Side-chain changes in an antibody Fv against a DNA ligase BRCT domain

An aspartate on a beta strand, flanked in sequence by isoleucine and valine, sets a negative charge among hydrophobic neighbours at this site. The target is the BRCT domain of DNA ligase from Pseudoalteromonas translucida, and the binder is an antibody Fv. All structures and binding outcomes here come from computation, not measurement.

Target: AQEQPLAGLVYVLTGTLNTLNRNDAKARLQQLGAKVSGSVSAKTDALVAGEKAGSKLTKAQDLGIDVLTEEDLINLLEQHNG

Starting Fv: VH: QVQLQESGPGLVKPSETLSLTCTVSGFPVTSDPLHWVRQAPGKGLEWLGVILLNGNTEYNTPFTSRLTISVDTSKNQFSLKLSSVTAADTAVYYCARLDRRGEMHWGQGTLVTVSS VL: EIVLTQSPDFQSVTPKEKVTITCRASQSIHHPLHWYQQKPDQSPKLLIKHVTTLVSGIPSRFSGSGSGTDFTLTINSLEAEDAATYYCQQRRRGLSTFGQGTKLEIK

In silico complex, binder last:
């Protein structure tokens, strides 16, 4: 896709992904224009929480950051890549 | 089993403070972000505010001067206080929690009527 | 501040028809948009989260799409039980907004 629908957004991936390969998920988010960070901060726009997400999930909730499951991520990626 | 139950007076006089409590069962009140939403009769949903896990609050702009959301961890409750009410504040008030899957879970709602 | 405007406000619909409800944001949003169903005297029920994800237990006739400023809830082959009011919602950094609602009635 030539469009970057996630441009300017910061995502964090945490926990275990059961369907997607983590590096592939990161690359696909980046292809859509997102920045993928290793840590949750006030600049984070969304957290993708796989299984056993731990303290990054708690921090995201503490900052009011939107939380997606792996299923939510799959649907997002497929919607924008067609 | 997680439940949210609103409670409080059904009738409040104009200019007084509307005070509601949401009793949370099935999880600690500090575990997920907690919201208040209201709906005037025949109207749409209006988001009022949220209290986050660390106790920080965010309020919808029209309510910033009148609204307080707080938590009582000893009773596993969170509450809403809306000061200086008028008839325009008559509504069904819902408490809700935003879970770790990004899904909103709602109480049954409680009607509060503002009338002299 | 992001304002969500739904269209139509009201629609009278026939069972088995395809029904489309739109939600337009006052500025481009790159964060998730959600859809709720509310029947009379009931709490809102989440149908779709994050634009396209159908919540567990929601019939597959419901679907969502869109990006930027324009989002759509679609009901393929409407059933009588789908008569309700539908709301879109956006959230960012704990702040939230709802659209004004779309009421569907069965003819």
């Amino acid at each position: 896709a030539q469009e970057q629908p996630l441009a300017g957004l910061v995502y964090v991936l945490t926990g275990t992904l059961n369907t997607l390969n983590r590096n592939d998920a990161k690359a696909r988010l980046q292809q859509l224009g997102a920045k993928v960070s290793g840590s949750v901060s006030a600049k984070t726009d969304a957290l993708v929480a796989g299984e056993k997400a731990g303290s990054k999930l708690t921090k995201a909730q503490d900052l009011g950051i939107d939380v997606l499951t792996e299923e939510d991520l799959i649907n997002l990626l497929e919607q924008h890549n067609g | 089993q997680v439940q949210l139950q609103e409670s409080g007076p059904g009738l409040v006089k104009p200019s007084e403070t509307l005070s509601l409590t949401c009793t949370v069962s099935g999880f600690p009140v500090t575990s997920d972000p907690l919201h208040w939403v209201r709906q005037a009769p025949g109207k749409g949903l209006e988001w009022l505010g949220v209290i986050l896990l660390n106790g920080n609050t965010e309020y919808n702009t029209p309510f910033t001067s009148r609204l307080t959301i707080s938590v009582d961890t000893s009773k596993n409750q969170f509450s809403l206080k809306l000061s200086s009410v008028t008839a325009a504040d008559t509504a069904v008030y819902y408490c809700a929690r935003l879970d770790r899957r990004g899904e909103m879970h709602w109480g049954q709602g409680t009607l509060v009527t503002v009338s002299s | 501040e992001i304002v969500l405007t739904q269209s139509p406000d009201f629609q009278s619909v026939t069972p088995k028809e395809k029904v489309t409800i739109t939600c337009r944001a006052s500025q481009s949003i790159h964060h998730p948009l959600h859809w709720y169903q509310q029947k009379p005297d009931q709490s809102p029920k989440l149908l779709i989260k994050h634009v396209t994800t159908l919540v567990s237990g929601i019939p597959s006739r419901f679907s969502g799409s869109g990006s930027g400023t324009d989002f759509t809830l679609t009901i393929n082959s409407l059933e009588a039980e789908d008569a309700a009011t539908y709301y879109c919602q956006q959230r960012r950094r704990g702040l939230s907004t709802f659209g004004q609602g779309t009421k569907l009635e069965i003819k």

Numbering runs sequentially along each chain. Binder residues carry VH or VL, and all others belong to the target. That aspartate is Asp66, which starts out paired with VL Arg91. Each round modifies the template, meaning the best design so far, and changes carry forward only where stated.

1. With VH p.Leu98Ser and VH p.Arg100His, both in CDR-H3, predicted binding seems weaker than for the template. VH His100 still rests against Leu57, but VH Ser98 gives up a glancing contact with Gln61, and the salt bridge from VL Arg91 to Asp66 disappears. That indirect loss may contribute.

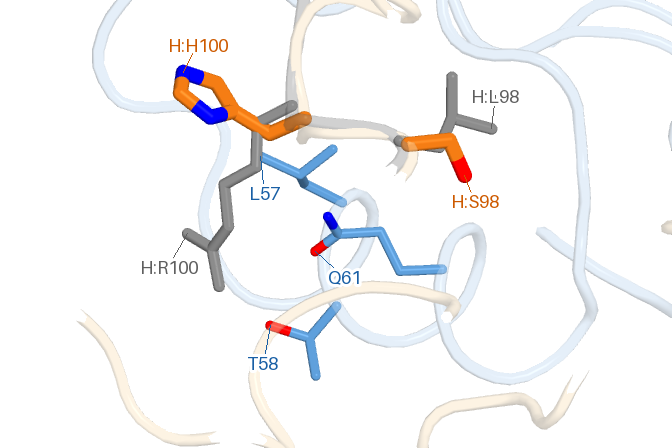
VH p.Leu98Ser and p.Arg100His near Leu57, Thr58 and Gln61, with old side chains gray, new ones orange and target residues blue. Throughout, dashed lines are the polar contacts of just the one model drawn; the discussion ignores those that don't recur across predictions.

2. The variant with VH p.Leu53Tyr and VL p.Arg93Asp ranks far below the template for computed binding. It yields no reliable bound structure. In the template, VL Arg93 of CDR-L3 hydrogen-bonds to the Ala42 and Thr44 backbone and pairs with Asp45. Aspartate could neither donate those bonds nor complement that charge, though the bulkier tyrosine in CDR-H2 may also matter.

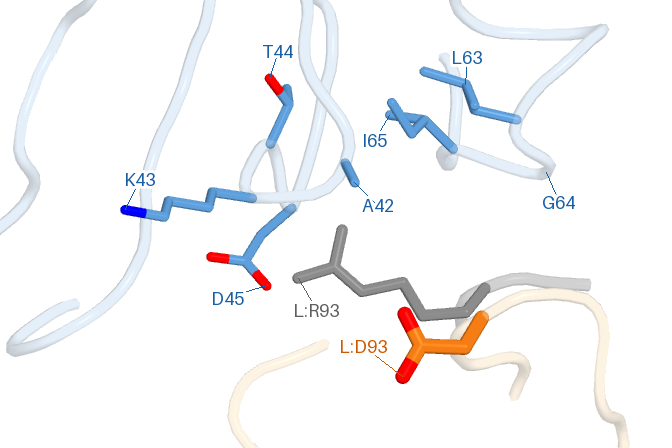
VL p.Arg93Asp, overlaid on the template's pose, near Ala42, Thr44 and Asp45.

3. After VH p.Leu53His and VL p.His50Asp, the binder is expected to show a large loss in affinity. Its placement is uncertain, leaving only the old contacts to reason from. VL His50 of CDR-L2 bonds to the Val67 backbone and lies against Leu68 and Asp72, where a carboxylate would probably be repelled.

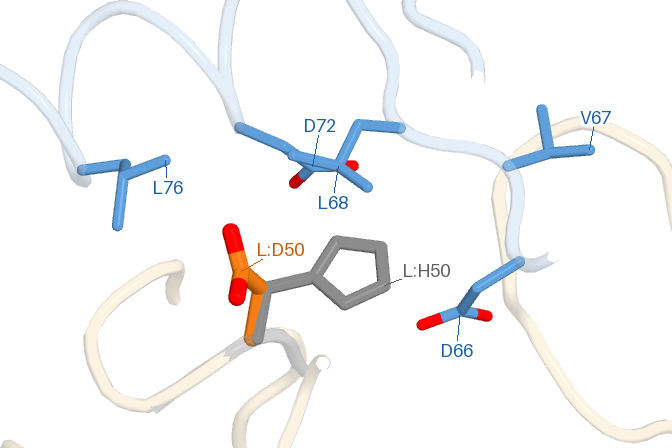
VL p.His50Asp, overlaid on the template's pose, near Asp66, Leu68 and Asp72.

4. In the model, VH p.Leu53Val with VL p.Thr52Ser appears to compromise binding. The valine still meets Gln61, and the serine trades packing for a hydrogen bond to Gln79. However, VH Pro33 leaves Gln61, and the bonds from VH Asn54 to Asp62 and VL His50 to Val67 are lost, suggesting that the loops settle differently.

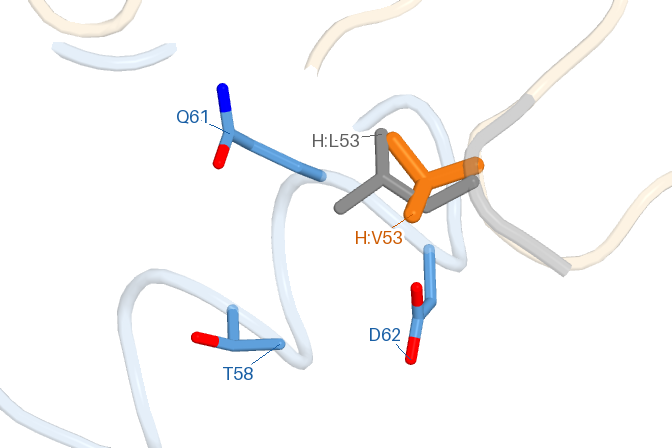
VH p.Leu53Val beside Thr58, Gln61 and Asp62.

5. For VL p.Lys49Asn, p.Thr52Gln and p.Arg93Ser, computed binding strength seems lower than the template's. Framework residue VL Asn49 cannot keep the salt bridge to Asp72, and VL Ser93 only grazes Leu63 and Gly64 in place of arginine's polar network. New contacts, including a bond from VL Gln52 to the Asn75 backbone, apparently fail to compensate.

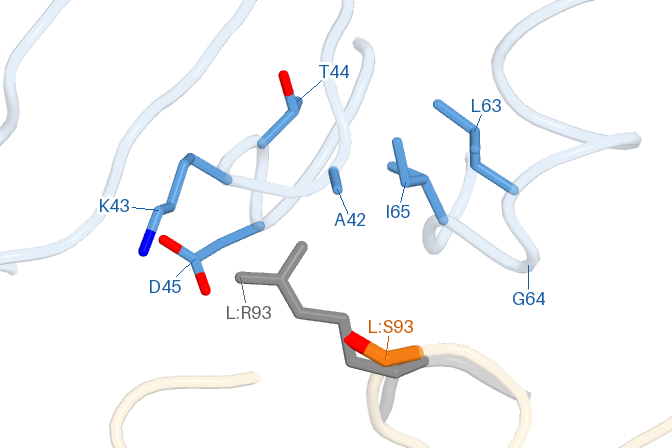
VL p.Arg93Ser with Ala42, Asp45, Leu63 and Gly64.

6. Benchmarked against the template, VH p.Asp99Tyr ranks far lower for predicted binding. The aspartate only brushes Gln61 and the variant has no dependable pose, so contacts do not explain the result. Perhaps this residue supports the shape of CDR-H3.

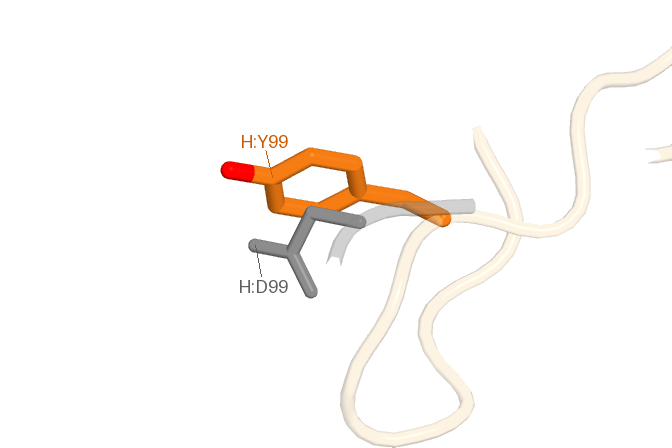
VH p.Asp99Tyr, with no target residue close enough to draw.

7. After VH p.Leu53Arg and VL p.Val51Gln, affinity is expected to fall. The arginine adds a salt bridge to Asp62, while VL position 51 makes no lasting contact either way. Although VL His30 now reaches Pro5, VL Lys49 loses its packing against Asp72 and VL His50 its bond to Val67, which may outweigh the gains.

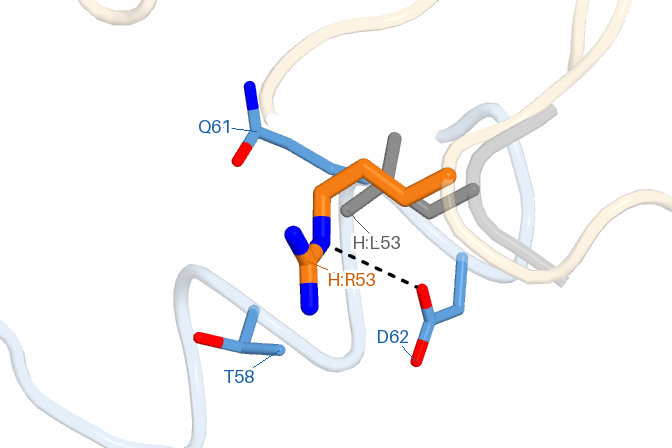
VH p.Leu53Arg beside Thr58, Gln61 and Asp62.

8. By the calculation, VL p.Arg93Lys appears to boost binding. Lysine keeps the bonds to the backbone of Ala42, Thr44 and Gly64 but drops the Asp45 salt bridge. That bridge therefore looks dispensable, although the contacts offer no clear reason for the gain. This variant becomes the template.

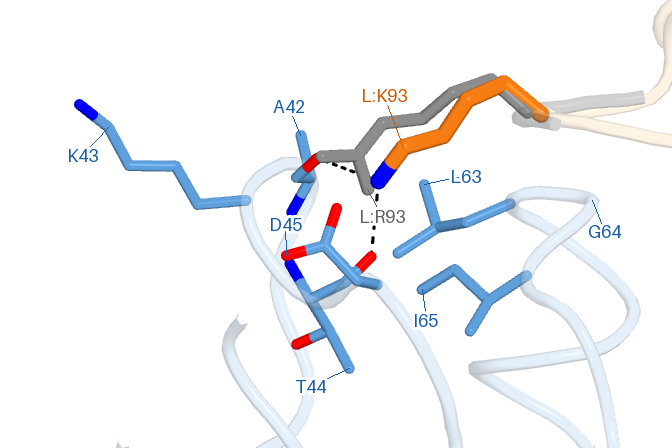
VL p.Arg93Lys with Ala42, Thr44, Asp45 and Gly64.

9. With VH p.Leu52Lys, VL p.His30Leu and VL p.Lys93Arg, modelled binding seems stronger than for the template. VH Lys52 lies against Asp62, plausibly a better electrostatic match than leucine. VL Leu30 keeps Leu9 but loses a bond to Pro5, and VL Arg93 regains Asp45 while releasing Gly64. New backbone-mediated bonds link VH Leu53 to Asp62 and VH Arg100 to Ala53. Credit cannot be divided, and all three changes carry forward.

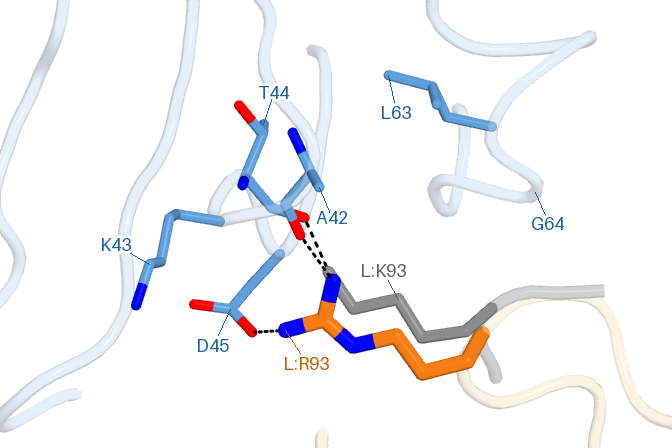
VL p.Lys93Arg with Ala42, Thr44, Asp45 and Gly64.

10. Against this template, VL p.His31Ile ranks lower for predicted binding. The CDR-L1 histidine hydrogen-bonds to Tyr11 and Asp66 and nestles against Leu68 and Leu76. Isoleucine holds none of these contacts, suggesting that the spot needs polar groups as well as bulk.

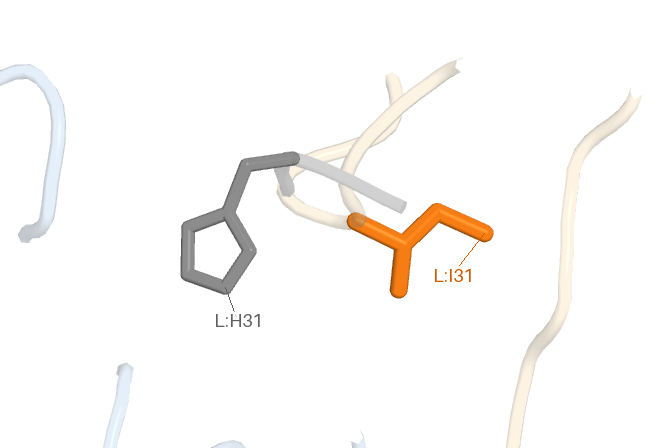
VL p.His31Ile, with the old binder overlaid on the new pose and no target residue close enough to draw.

11. After VH p.Arg101Gly, VH p.Gly102Leu and VL p.Thr52Pro, a steep drop in affinity is predicted. No trustworthy complex emerges. The changes remove an arginine that rests on Thr69, add bulk beside Val67 and constrain the CDR-L2 backbone, any of which could disturb the fit.

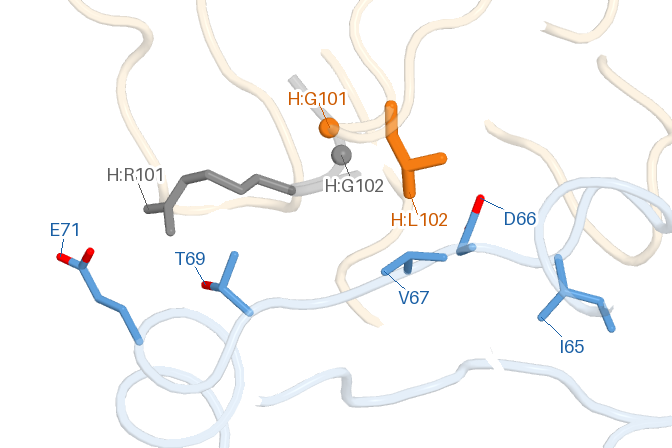
VH p.Arg101Gly and p.Gly102Leu near Asp66, Val67 and Thr69.

12. In the model, VH p.Asn54Asp with VL p.His50Asn appears to compromise binding severely. VH Asp54 puts negative charge next to Asp62. VL Asn50 retains Leu68 and Asp72 but loses the bonds to Asp66 and Val67, and VL His31 also loses its Asp66 bond. Repulsion and a thinner hydrogen-bond network are both plausible causes.

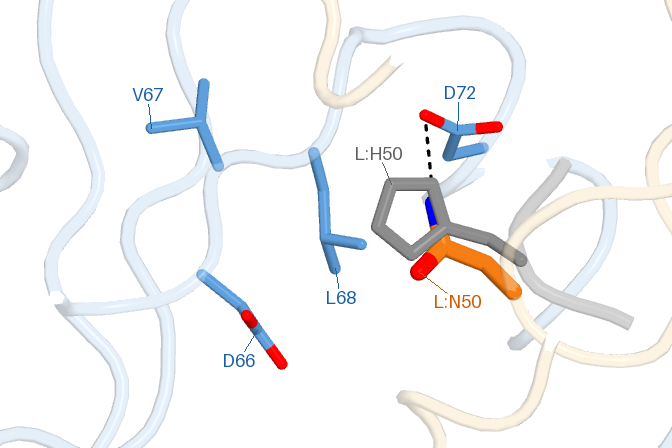
VL p.His50Asn with Asp66, Val67, Leu68 and Asp72.

13. For VH p.Leu53Asp, predicted binding strength seems far below the template's. Leucine's packing against Gln61 and its backbone bond to Asp62 give way to a carboxylate close to Asp62. VH Lys52 and VH Arg100 lose contacts too. As a lone change, this is the cleanest evidence that this patch disfavors an acidic partner.

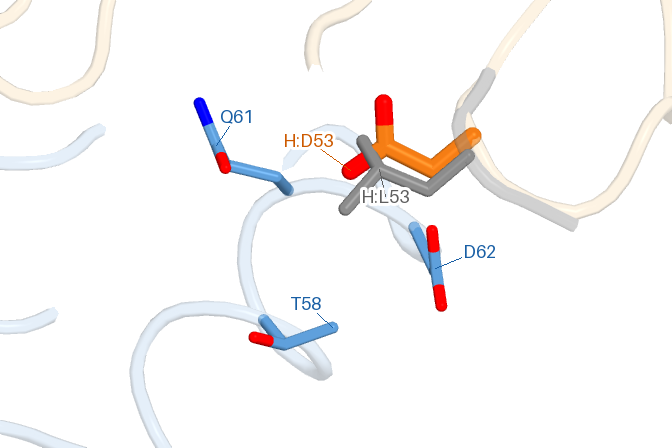
VH p.Leu53Asp beside Thr58, Gln61 and Asp62.

14. The variant with VH p.Asn54Tyr, VL p.Thr53Asn and VL p.Arg93Gln ranks far lower than the template for computed binding. Each position sheds polar contacts: VH Tyr54 the backbone bond to Asp62, VL Asn53 the bond to Asn75, and VL Gln93 the links to Thr44 and Asp45. VL His31 and VL His50 also stop bonding to Asp66, so the cost may be cumulative.

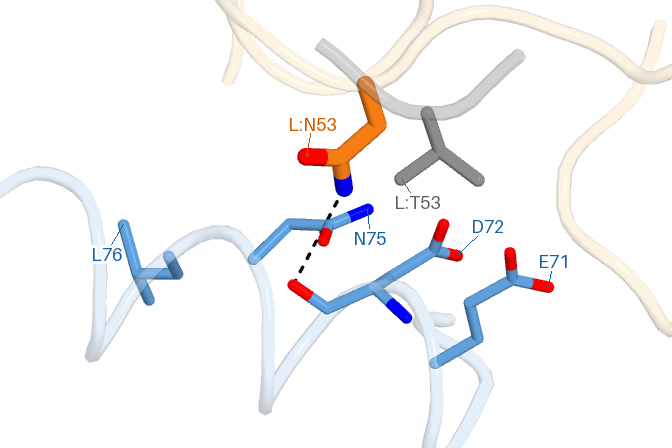
VL p.Thr53Asn with Glu71, Asp72, Asn75 and Leu76.

15. After VL p.His50Leu, p.Thr53His and p.Arg93His, the binder is expected to lose much of its affinity. It cannot be placed reliably. All three original side chains hydrogen-bond to the target, and leucine has no way to reproduce the bonds from VL His50 to Asp66 and Asp72, though the separate effects are unknown.

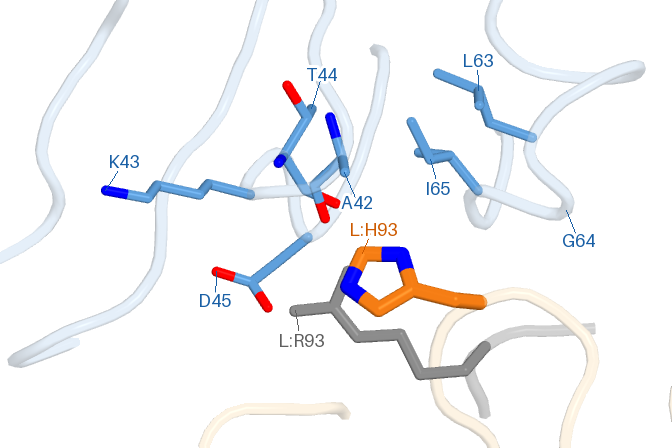
VL p.Arg93His, overlaid on the template's pose, near Ala42, Thr44 and Asp45.

16. By the calculation, VL p.Leu30His with VL p.Gly94Asp appears to strengthen binding. VL His30 touches Leu9 as the leucine does. VL Asp94 loses glycine's backbone bond to Gly64 and merely skims Gln61, Leu63 and Gly64, while VL Pro32 comes off Asp66. These contacts do not account for the gain. Both changes enter the template.

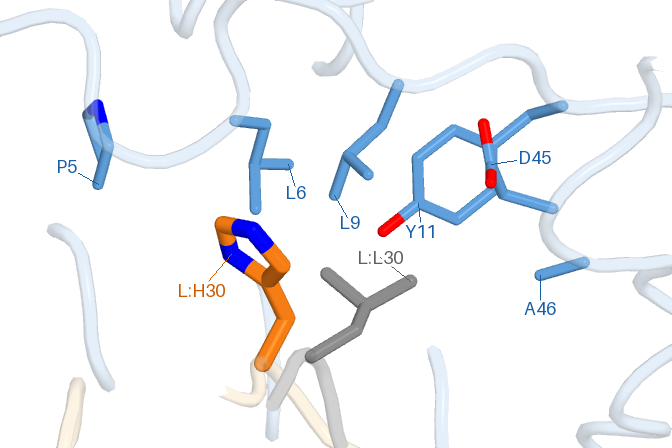
VL p.Leu30His near Pro5, Leu9 and Tyr11.

17. With VH p.Leu53Lys, VH p.Gly102Val and VL p.Thr53His, modelled binding seems far weaker than for the template. The lysine adds bonds to Thr58 and Gln61, and the valine settles against Val67. VL His53, however, lacks threonine's bond to Asn75, and the bonds from VL His50 to Asp72 and VL Gly66 to Gln79 vanish as others form nearby. The larger side chains may shift CDR-L2 into a poorer arrangement.

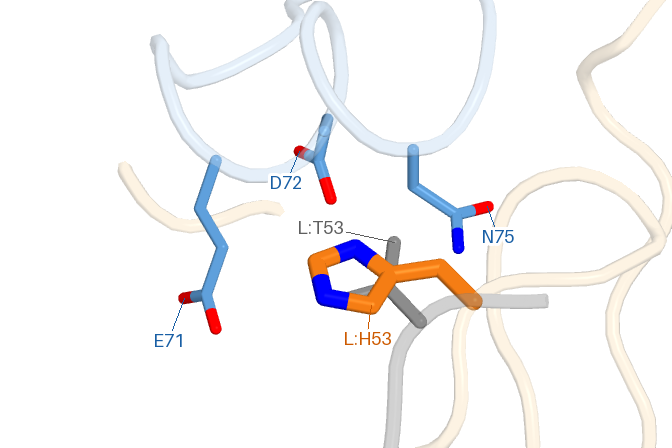
VL p.Thr53His with Glu71, Asp72 and Asn75.

The best design overall comes from round 16 and ranks far above the start for predicted binding, with a confidently modelled interface. Its net changes are just VH p.Leu52Lys and VL p.Gly94Asp, neither tested alone.

Final Fv: VH: QVQLQESGPGLVKPSETLSLTCTVSGFPVTSDPLHWVRQAPGKGLEWLGVIKLNGNTEYNTPFTSRLTISVDTSKNQFSLKLSSVTAADTAVYYCARLDRRGEMHWGQGTLVTVSS VL: EIVLTQSPDFQSVTPKEKVTITCRASQSIHHPLHWYQQKPDQSPKLLIKHVTTLVSGIPSRFSGSGSGTDFTLTINSLEAEDAATYYCQQRRRDLSTFGQGTKLEIK

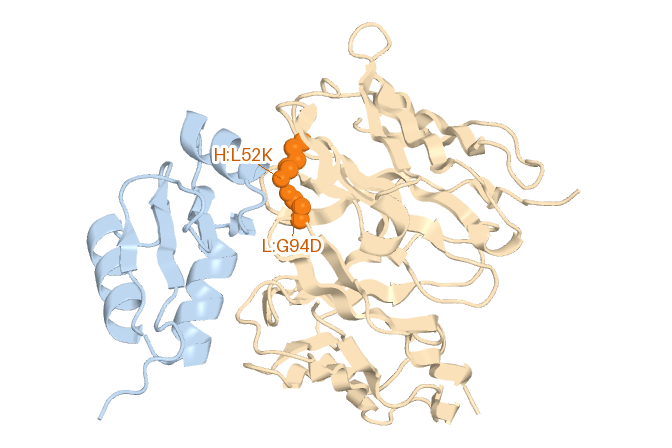
The final complex, with the target pale blue, the binder pale orange, and VH Lys52 and VL Asp94 as orange spheres.

The predictions favor a binder that meets this acidic surface with well-placed hydrogen-bond donors. VL His31 and VL His50 share Asp66 while covering nearby leucines, and positive VL Lys49 and small, polar VL Thr53 engage Asp72. VL position 93 suits lysine or arginine, long enough to reach the Ala42 and Thr44 backbone. Around Gln61 and Asp62, the preferred set is positive VH Lys52, hydrophobic VH Leu53 and neutral VH Asn54, supported by VH Asp32 and VH Pro33. VH Arg100 and VH Arg101 cover Leu57 and Thr69.

The predictions disfavor acid at VH position 53, isoleucine at VL position 31 and tyrosine at VH position 99. Combined changes also caution against acid at VH position 54 or VL positions 50 and 93, and against enlarging VH Gly102 or VL Thr53. Placement seems to count for more than net charge, since VL Asp94 is accommodated while variants with a basic residue at VH position 53 rank lower.